The target was the polymer-forming cytoskeletal protein of Clostridium botulinum: MLKGVINVIIDDKYMINESIKENIEVIKEGQLEIHGILTGDIYLKDNASLEHHGIINGSIYLYDNSKATLHGTINGDVINKGGTLEILGIVDEKVININGKTIINKDAIVGKERYIETVEL

The starting antibody Fv, with its heavy chain (HC) and light chain (LC) each numbered sequentially, was: VH: EVQLVQSGAEVKKPGESLKISCKGSGYNFTKSFMGWVRQMPGKGLEWMGIIFPQSPHGRYSPSFQGQVTISADKSITTAYLQWSSLKASDTAMYYCARVDVNSDTLLVRLWGQGTLVTVSS VL: DIVMTQTPLSSPVTLGQPASISCRSSQSLYNSVDINVLSWLQQRPGQPPRLLIYEASNRASGVPDRFSGSGAGTDFTLKISRVEAEDVGVYYCMQYYDIIRTFGGGTKVEIK

Predicted structure:
Amino acid sequence: MLKGVINVIIDDKYMINESIKENIEVIKEGQLEIHGILTGDIYLKDNASLEHHGIINGSIYLYDNSKATLHGTINGDVINKGGTLEILGIVDEKVININGKTIINKDAIVGKERYIETVEL
Amino acid sequence: EVQLVQSGAEVKKPGESLKISCKGSGYNFTKSFMGWVRQMPGKGLEWMGIIFPQSPHGRYSPSFQGQVTISADKSITTAYLQWSSLKASDTAMYYCARVDVNSDTLLVRLWGQGTLVTVSS
Amino acid sequence: DIVMTQTPLSSPVTLGQPASISCRSSQSLYNSVDINVLSWLQQRPGQPPRLLIYEASNRASGVPDRFSGSGAGTDFTLKISRVEAEDVGVYYCMQYYDIIRTFGGGTKVEIK
């Protein structure tokens, strides 16, 4: 699956309960909720939101005014380019704050580091 | 070795509360889902629900939504199944089931030994 | 919910003879990477369920080769080529397409 190629566009409330392989763009205040496994990248634009309670094999990109609450595991990077990002679970690679607000909660794991206190990047 | 060890048998009266446990060991508890399955006497298997231990909430089969609470305590690698008010019809064997996660599927490979719950006047 | 329909309910078999169990799902069990996410479980009397077959046709570790799974999409079959006394029990199909699983009704295999 090619990085950056959008397979699915979501502009409403949508829940993933299965194992799927798709790159997903969430737009127009769409609300994505993940409880299964997503293999692919997620792009959050136009005030979109993500609630993650499962496993993502891929990277997450937050654009202006987007929001993500990440309880689950991300096997990839999480890159904030202008949204509000809260990390509560596990990010296997990097969390990068380019713009916006990024909070890494106590007990979250980023790379190999477990956070002993909540920090804002 | 990967193990699921459930709490011991319970004899209860209708209206009592109960919380039974399933302790997982030998694997990364927070990166696997845990399911709960009911088997009424002489009947088949019924999936009750599932939890990703990093998530604050479980997900439930429709017939069990609002009837039980599934939870997990990551610090002691233990999942729980809980009733606020037992009924005689809750008499059953209850199994926990570890969902093995790979990039493509959510397979149940391992089952606990079961916890017999008997609810009678 | 994905409905799993399993037949027969009971399969009395002469020792050493074959048994065949059918499972039909209400929707295709091909996932997004073309894996049939169907498993078969064995439950011997007084024991917890045990995984026999996953991905419709793959035997789990330690499962004898007299057990075989076949089928795709919505129709699946478990076969026991030569039933032995230790094979007595109840067999279930289970879909693992959705995190909320569903089971077939079970097939009791017994020696007649």

All structures and effects on binding described here were predicted by computer, and none was measured in an experiment.

The first design combined HC P56S + HC T105M + LC I99Q. HC P56 had rested against target H71, and HC T105 had grazed target S19 and I37. LC I99 had contacted target N17 and H35, with a backbone-to-backbone hydrogen bond to N17. Computed binding fell sharply, and the starting design remained the running best. The model could not place the variant reliably, and the loss could not be assigned to any one change.

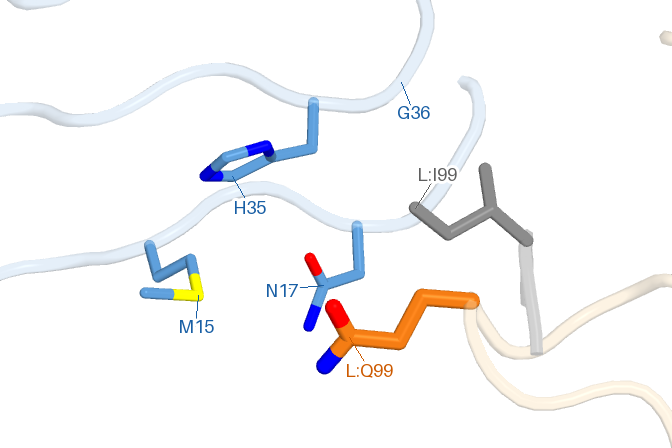
LC I99Q is overlaid on the earlier pose near target N17 and H35, with the old side chain gray, the new one orange and target residues blue. Only one of the repeated predictions is pictured each time, with dashes for its possible hydrogen bonds; the text counts only contacts that most of the models share.

HC F33M replaced a ring that lightly touched target H35, G36, G54 and I55. The change was predicted to be very harmful and was dropped. No dependable pose emerged, but the ring may have fitted this glycine-rich surface, or supported its own loop, in a way that flexible methionine could not.

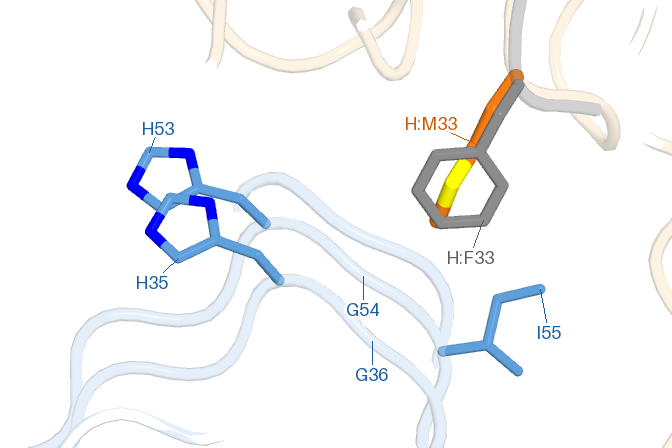
HC F33M is shown with target H35, G36, G54 and I55.

HC F33L + HC R59K + HC D104E altered the same ring and two charged residues. HC R59 had hydrogen-bonded to target N17 and lain against H35, while HC D104 had formed a backbone hydrogen bond with target S19. By the model, this design was far less likely to bind, and it was set aside. Its pose was uncertain. Both charges were preserved, so altered side-chain geometry or loss of the ring could have been responsible.

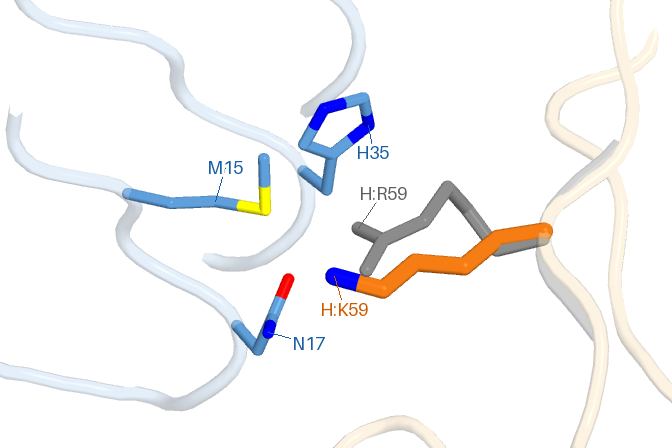
HC R59K is overlaid on the earlier pose beside target M15, N17 and H35.

HC F33I put a branched aliphatic side chain where phenylalanine had brushed target H35, G36, G54 and I55. Computed binding dropped steeply, leaving the running best unchanged. There was no reliable structure to inspect. Since methionine and isoleucine had each fared badly alone, hydrophobicity seemed insufficient here, and the flat aromatic shape probably mattered.

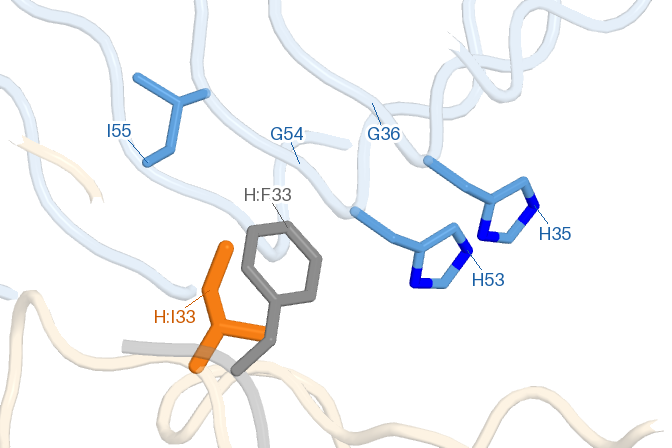
HC F33I appears among target H35, G36, G54 and I55.

Next came HC T105I + LC S32L. HC T105 had only skimmed target S19 and I37, whereas LC S32 had contacted target I20 and hydrogen-bonded to the backbone of K21. The pair was predicted to be strongly harmful and was not kept. The model found no settled pose. Leucine cannot supply serine's side-chain hydrogen bond, and either larger residue might have crowded the interface, but their effects were not separated.

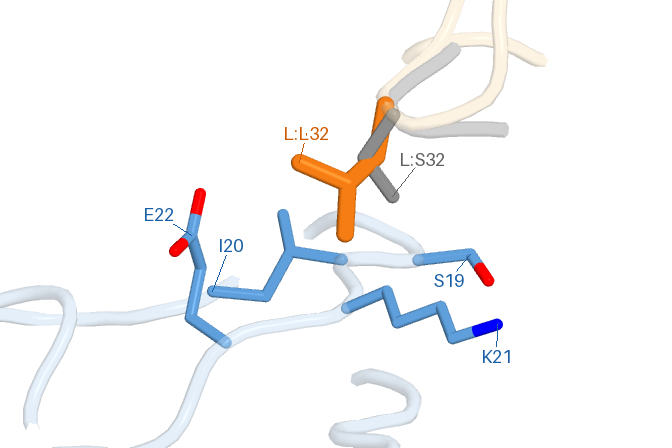
LC S32L is overlaid on the earlier pose near target I20 and K21.

HC Q54L + LC I99W changed two separate parts of the interface. HC Q54 had touched target G72 and I90 and hydrogen-bonded to T73, while LC I99 had paired with the backbone of target N17 and contacted N17 and H35. Computed binding went up, and this design became the running best. HC L54 kept the contacts with target G72 and I90 without the hydrogen bond. LC W99 lay against target N17 and made a backbone hydrogen bond with E18. Elsewhere, HC D104 lost its bond to target S19, and LC S32 lost its contact with target I20 and its bond to K21. Leucine may have suited the nonpolar target I90, but the contacts did not clearly explain the gain.

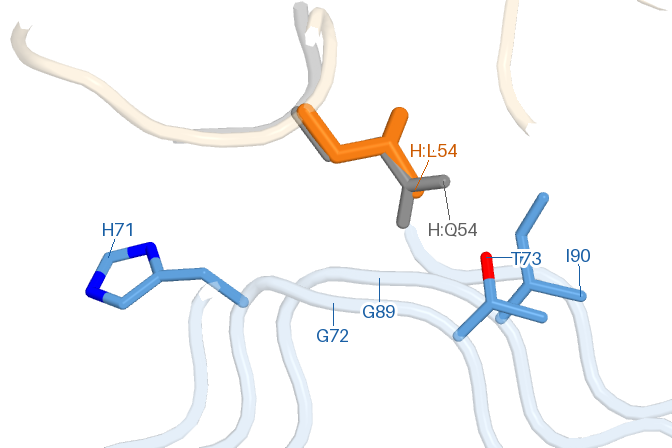
HC Q54L is shown with target G72, T73 and I90.

On that background, HC F52L replaced a ring that covered target H53, G54, I55 and G72. The model rated the variant less likely to bind, and phenylalanine stayed. Leucine retained only the contact with target G54, suggesting that a broad ring was needed to span the patch.

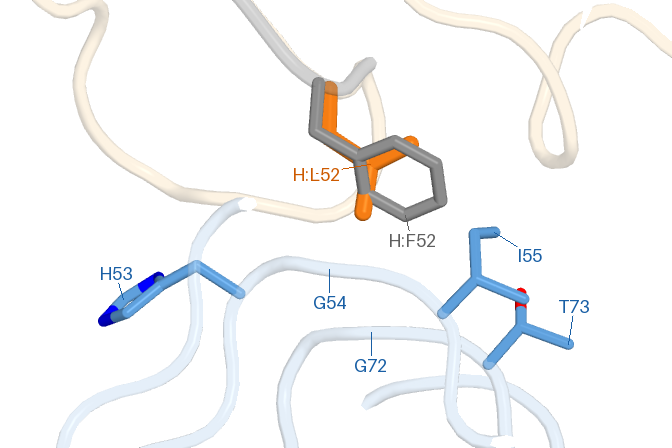
HC F52L is shown against target H53, G54, I55 and G72.

HC K31R exchanged a lysine that had scarcely reached target I55, T73 and N75. The change was predicted to be helpful and joined the running best. Arginine formed a hydrogen bond to target N75 and a salt bridge with D92. With the charge unchanged, its longer reach and multiple hydrogen-bond donors probably made the difference.

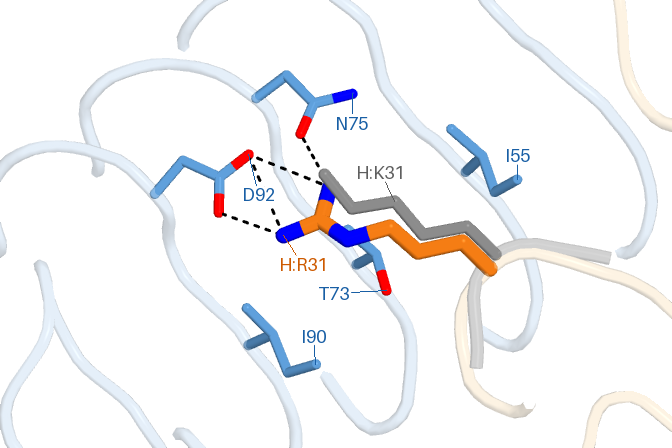
HC K31R appears with target T73, N75 and D92.

In HC L106V + LC W99H, the original leucine had contacted target E18 and I37, and the tryptophan had rested on target N17. Computed binding went down substantially, so neither change was carried forward. No trustworthy pose was obtained. Both replacements were smaller, and valine may have fallen short of target I37, although it was not tested alone.

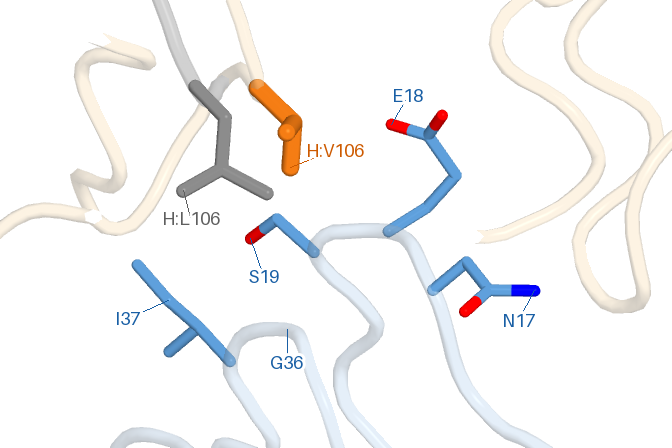
HC L106V is shown near target E18, S19 and I37.

HC L54G + HC L106F replaced two leucines, the first lying against target G72 and I90 and the second against target E18 and I37. This design was much less likely to bind, by the model, and the running best held. Its placement was unresolved. Glycine could have removed useful packing and loosened the loop, or phenylalanine could have been too bulky for its site.

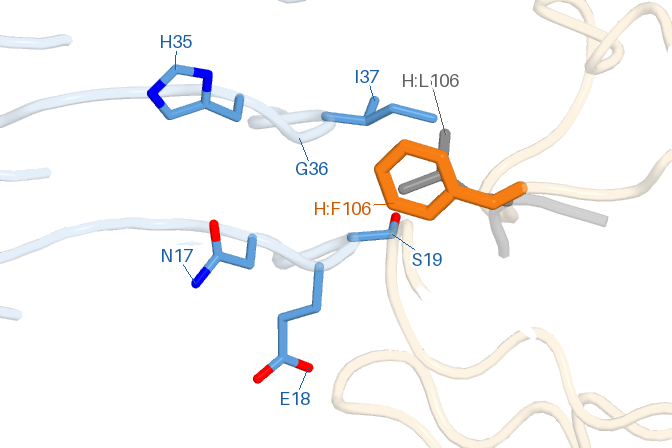
HC L106F is shown near target E18, G36 and I37.

HC F52H + HC R59L + HC V101Y followed. HC F52 had spanned target H53, G54, I55 and G72, HC R59 had bonded to target N17 and touched H35, and HC V101 had sat against target I37 and I55. The combination was predicted to be highly harmful and was discarded. Without a reliable pose, the cause stayed open: candidates included the smaller, more polar histidine ring, the missing arginine, and a large tyrosine in a space that had held valine.

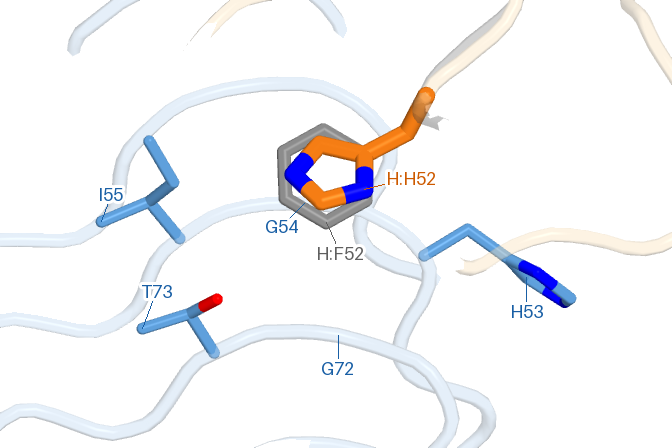
HC F52H is overlaid on the earlier pose with target H53, G54, I55 and G72.

HC F52Y + LC V33F + LC W99I added a hydroxyl to the ring over target H53, G54, I55 and G72. It also enlarged a valine that had just brushed target K21, and restored isoleucine where tryptophan had contacted target N17. Computed binding rose, and all three changes entered the running best. HC Y52 kept the ring's contacts and added packing and a hydrogen bond with target T73. LC F33 lay across target I20, K21 and T39, while LC I99 recovered its backbone pairing with target N17 and its contact with H35.

Further contacts appeared between HC F33 and target I55, HC R59 and target M15, and LC S32 and target I20. Hydrogen bonds from HC T30 to target T73 and from HC R59 to target N17 were lost, as was a salt bridge between HC D104 and target K21. Broader packing and the new bonds plausibly outweighed these losses, though no single change could be credited.

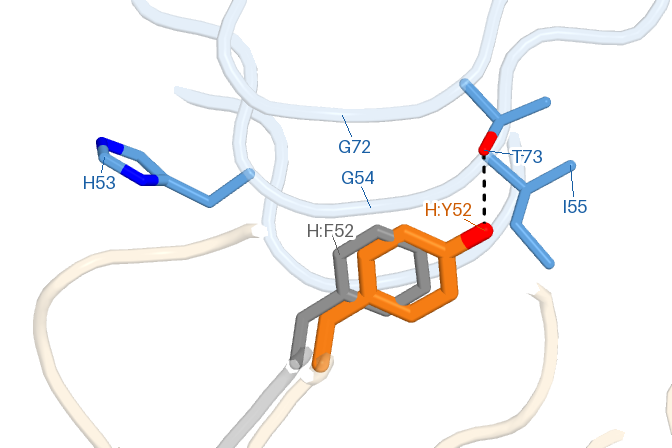
HC F52Y appears with target H53, G54, I55, G72 and T73.

HC R31Q removed the arginine that hydrogen-bonded to target N75 and paired with D92. The change was predicted to be harmful, and arginine was retained. Glutamine made only glancing contact with target I55, T73 and N75, and HC Y52 lost its packing against target T73. Together with the earlier lysine, this suggested that the position needed both reach and positive charge.

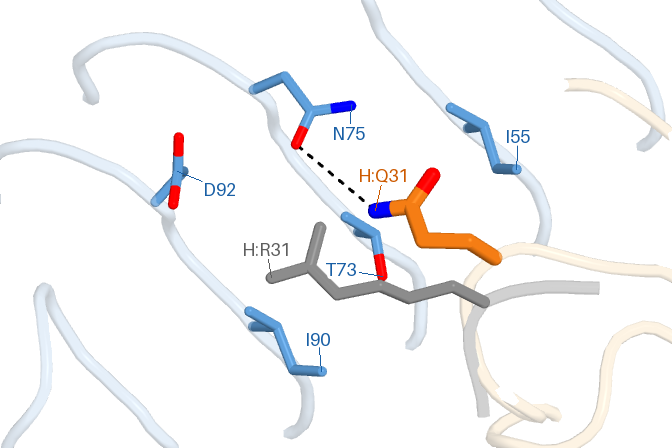
HC R31Q is shown with target I55, T73, N75 and D92.

HC R31F + HC T105S + LC S32Y replaced the same arginine bonded to target N75 and D92, a threonine grazing target S19 and I37, and a serine contacting target I20 and K21. Computed binding fell far below that of the running best. HC F31 made no consistent contact, HC S105 only brushed target S19, and LC Y32 lay against target I20 and E22. HC F33 also lost its packing with target H35, and HC L106 with target E18. Losing the arginine's bonds probably contributed, as with glutamine, and the other changes may have added to the cost.

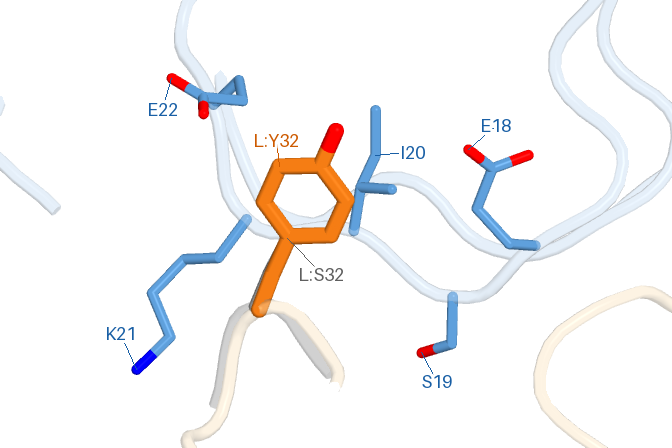
LC S32Y is shown beside target I20, K21 and E22.

The best design overall carried HC K31R + HC F52Y + HC Q54L + LC V33F, with LC position 99 back at its original isoleucine. By the model, it was far more likely to bind than the starting design, and its interface was predicted with confidence. Its sequence was: VH: EVQLVQSGAEVKKPGESLKISCKGSGYNFTRSFMGWVRQMPGKGLEWMGIIYPLSPHGRYSPSFQGQVTISADKSITTAYLQWSSLKASDTAMYYCARVDVNSDTLLVRLWGQGTLVTVSS VL: DIVMTQTPLSSPVTLGQPASISCRSSQSLYNSFDINVLSWLQQRPGQPPRLLIYEASNRASGVPDRFSGSGAGTDFTLKISRVEAEDVGVYYCMQYYDIIRTFGGGTKVEIK

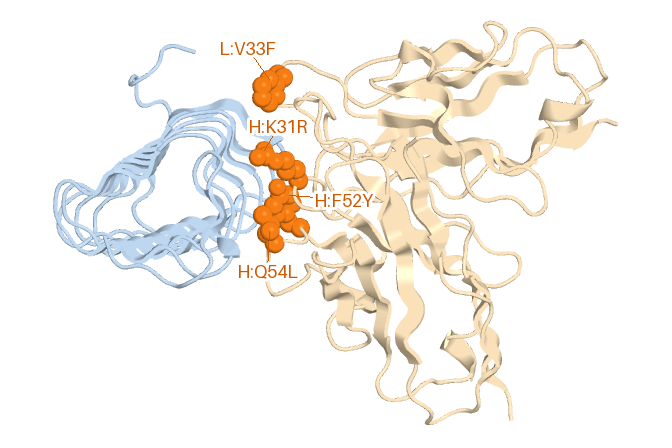
The whole final complex is shown with the target pale blue, the binder pale orange and side chains that differ from the start as orange spheres.

Against this target, the predictions favored aromatic rings over the surface around target G54 and I55: phenylalanine at HC 33 and, at HC 52, a tyrosine that could also bond to target T73. They favored arginine at HC 31 to reach target N75 and D92, the only gain isolated by a single change. With support only from combined changes, they favored leucine at HC 54 against target I90, phenylalanine at LC 33 across target I20, K21 and T39, and isoleucine at LC 99 beside target N17 and H35. HC P56, HC R59, HC L106 and the small LC S32 seemed best preserved, although each was replaced only alongside other residues. The clearest things to avoid, by the model, were nonaromatic side chains at HC 33 or HC 52, even where the ring's contacts looked slight, and neutral ones at HC 31.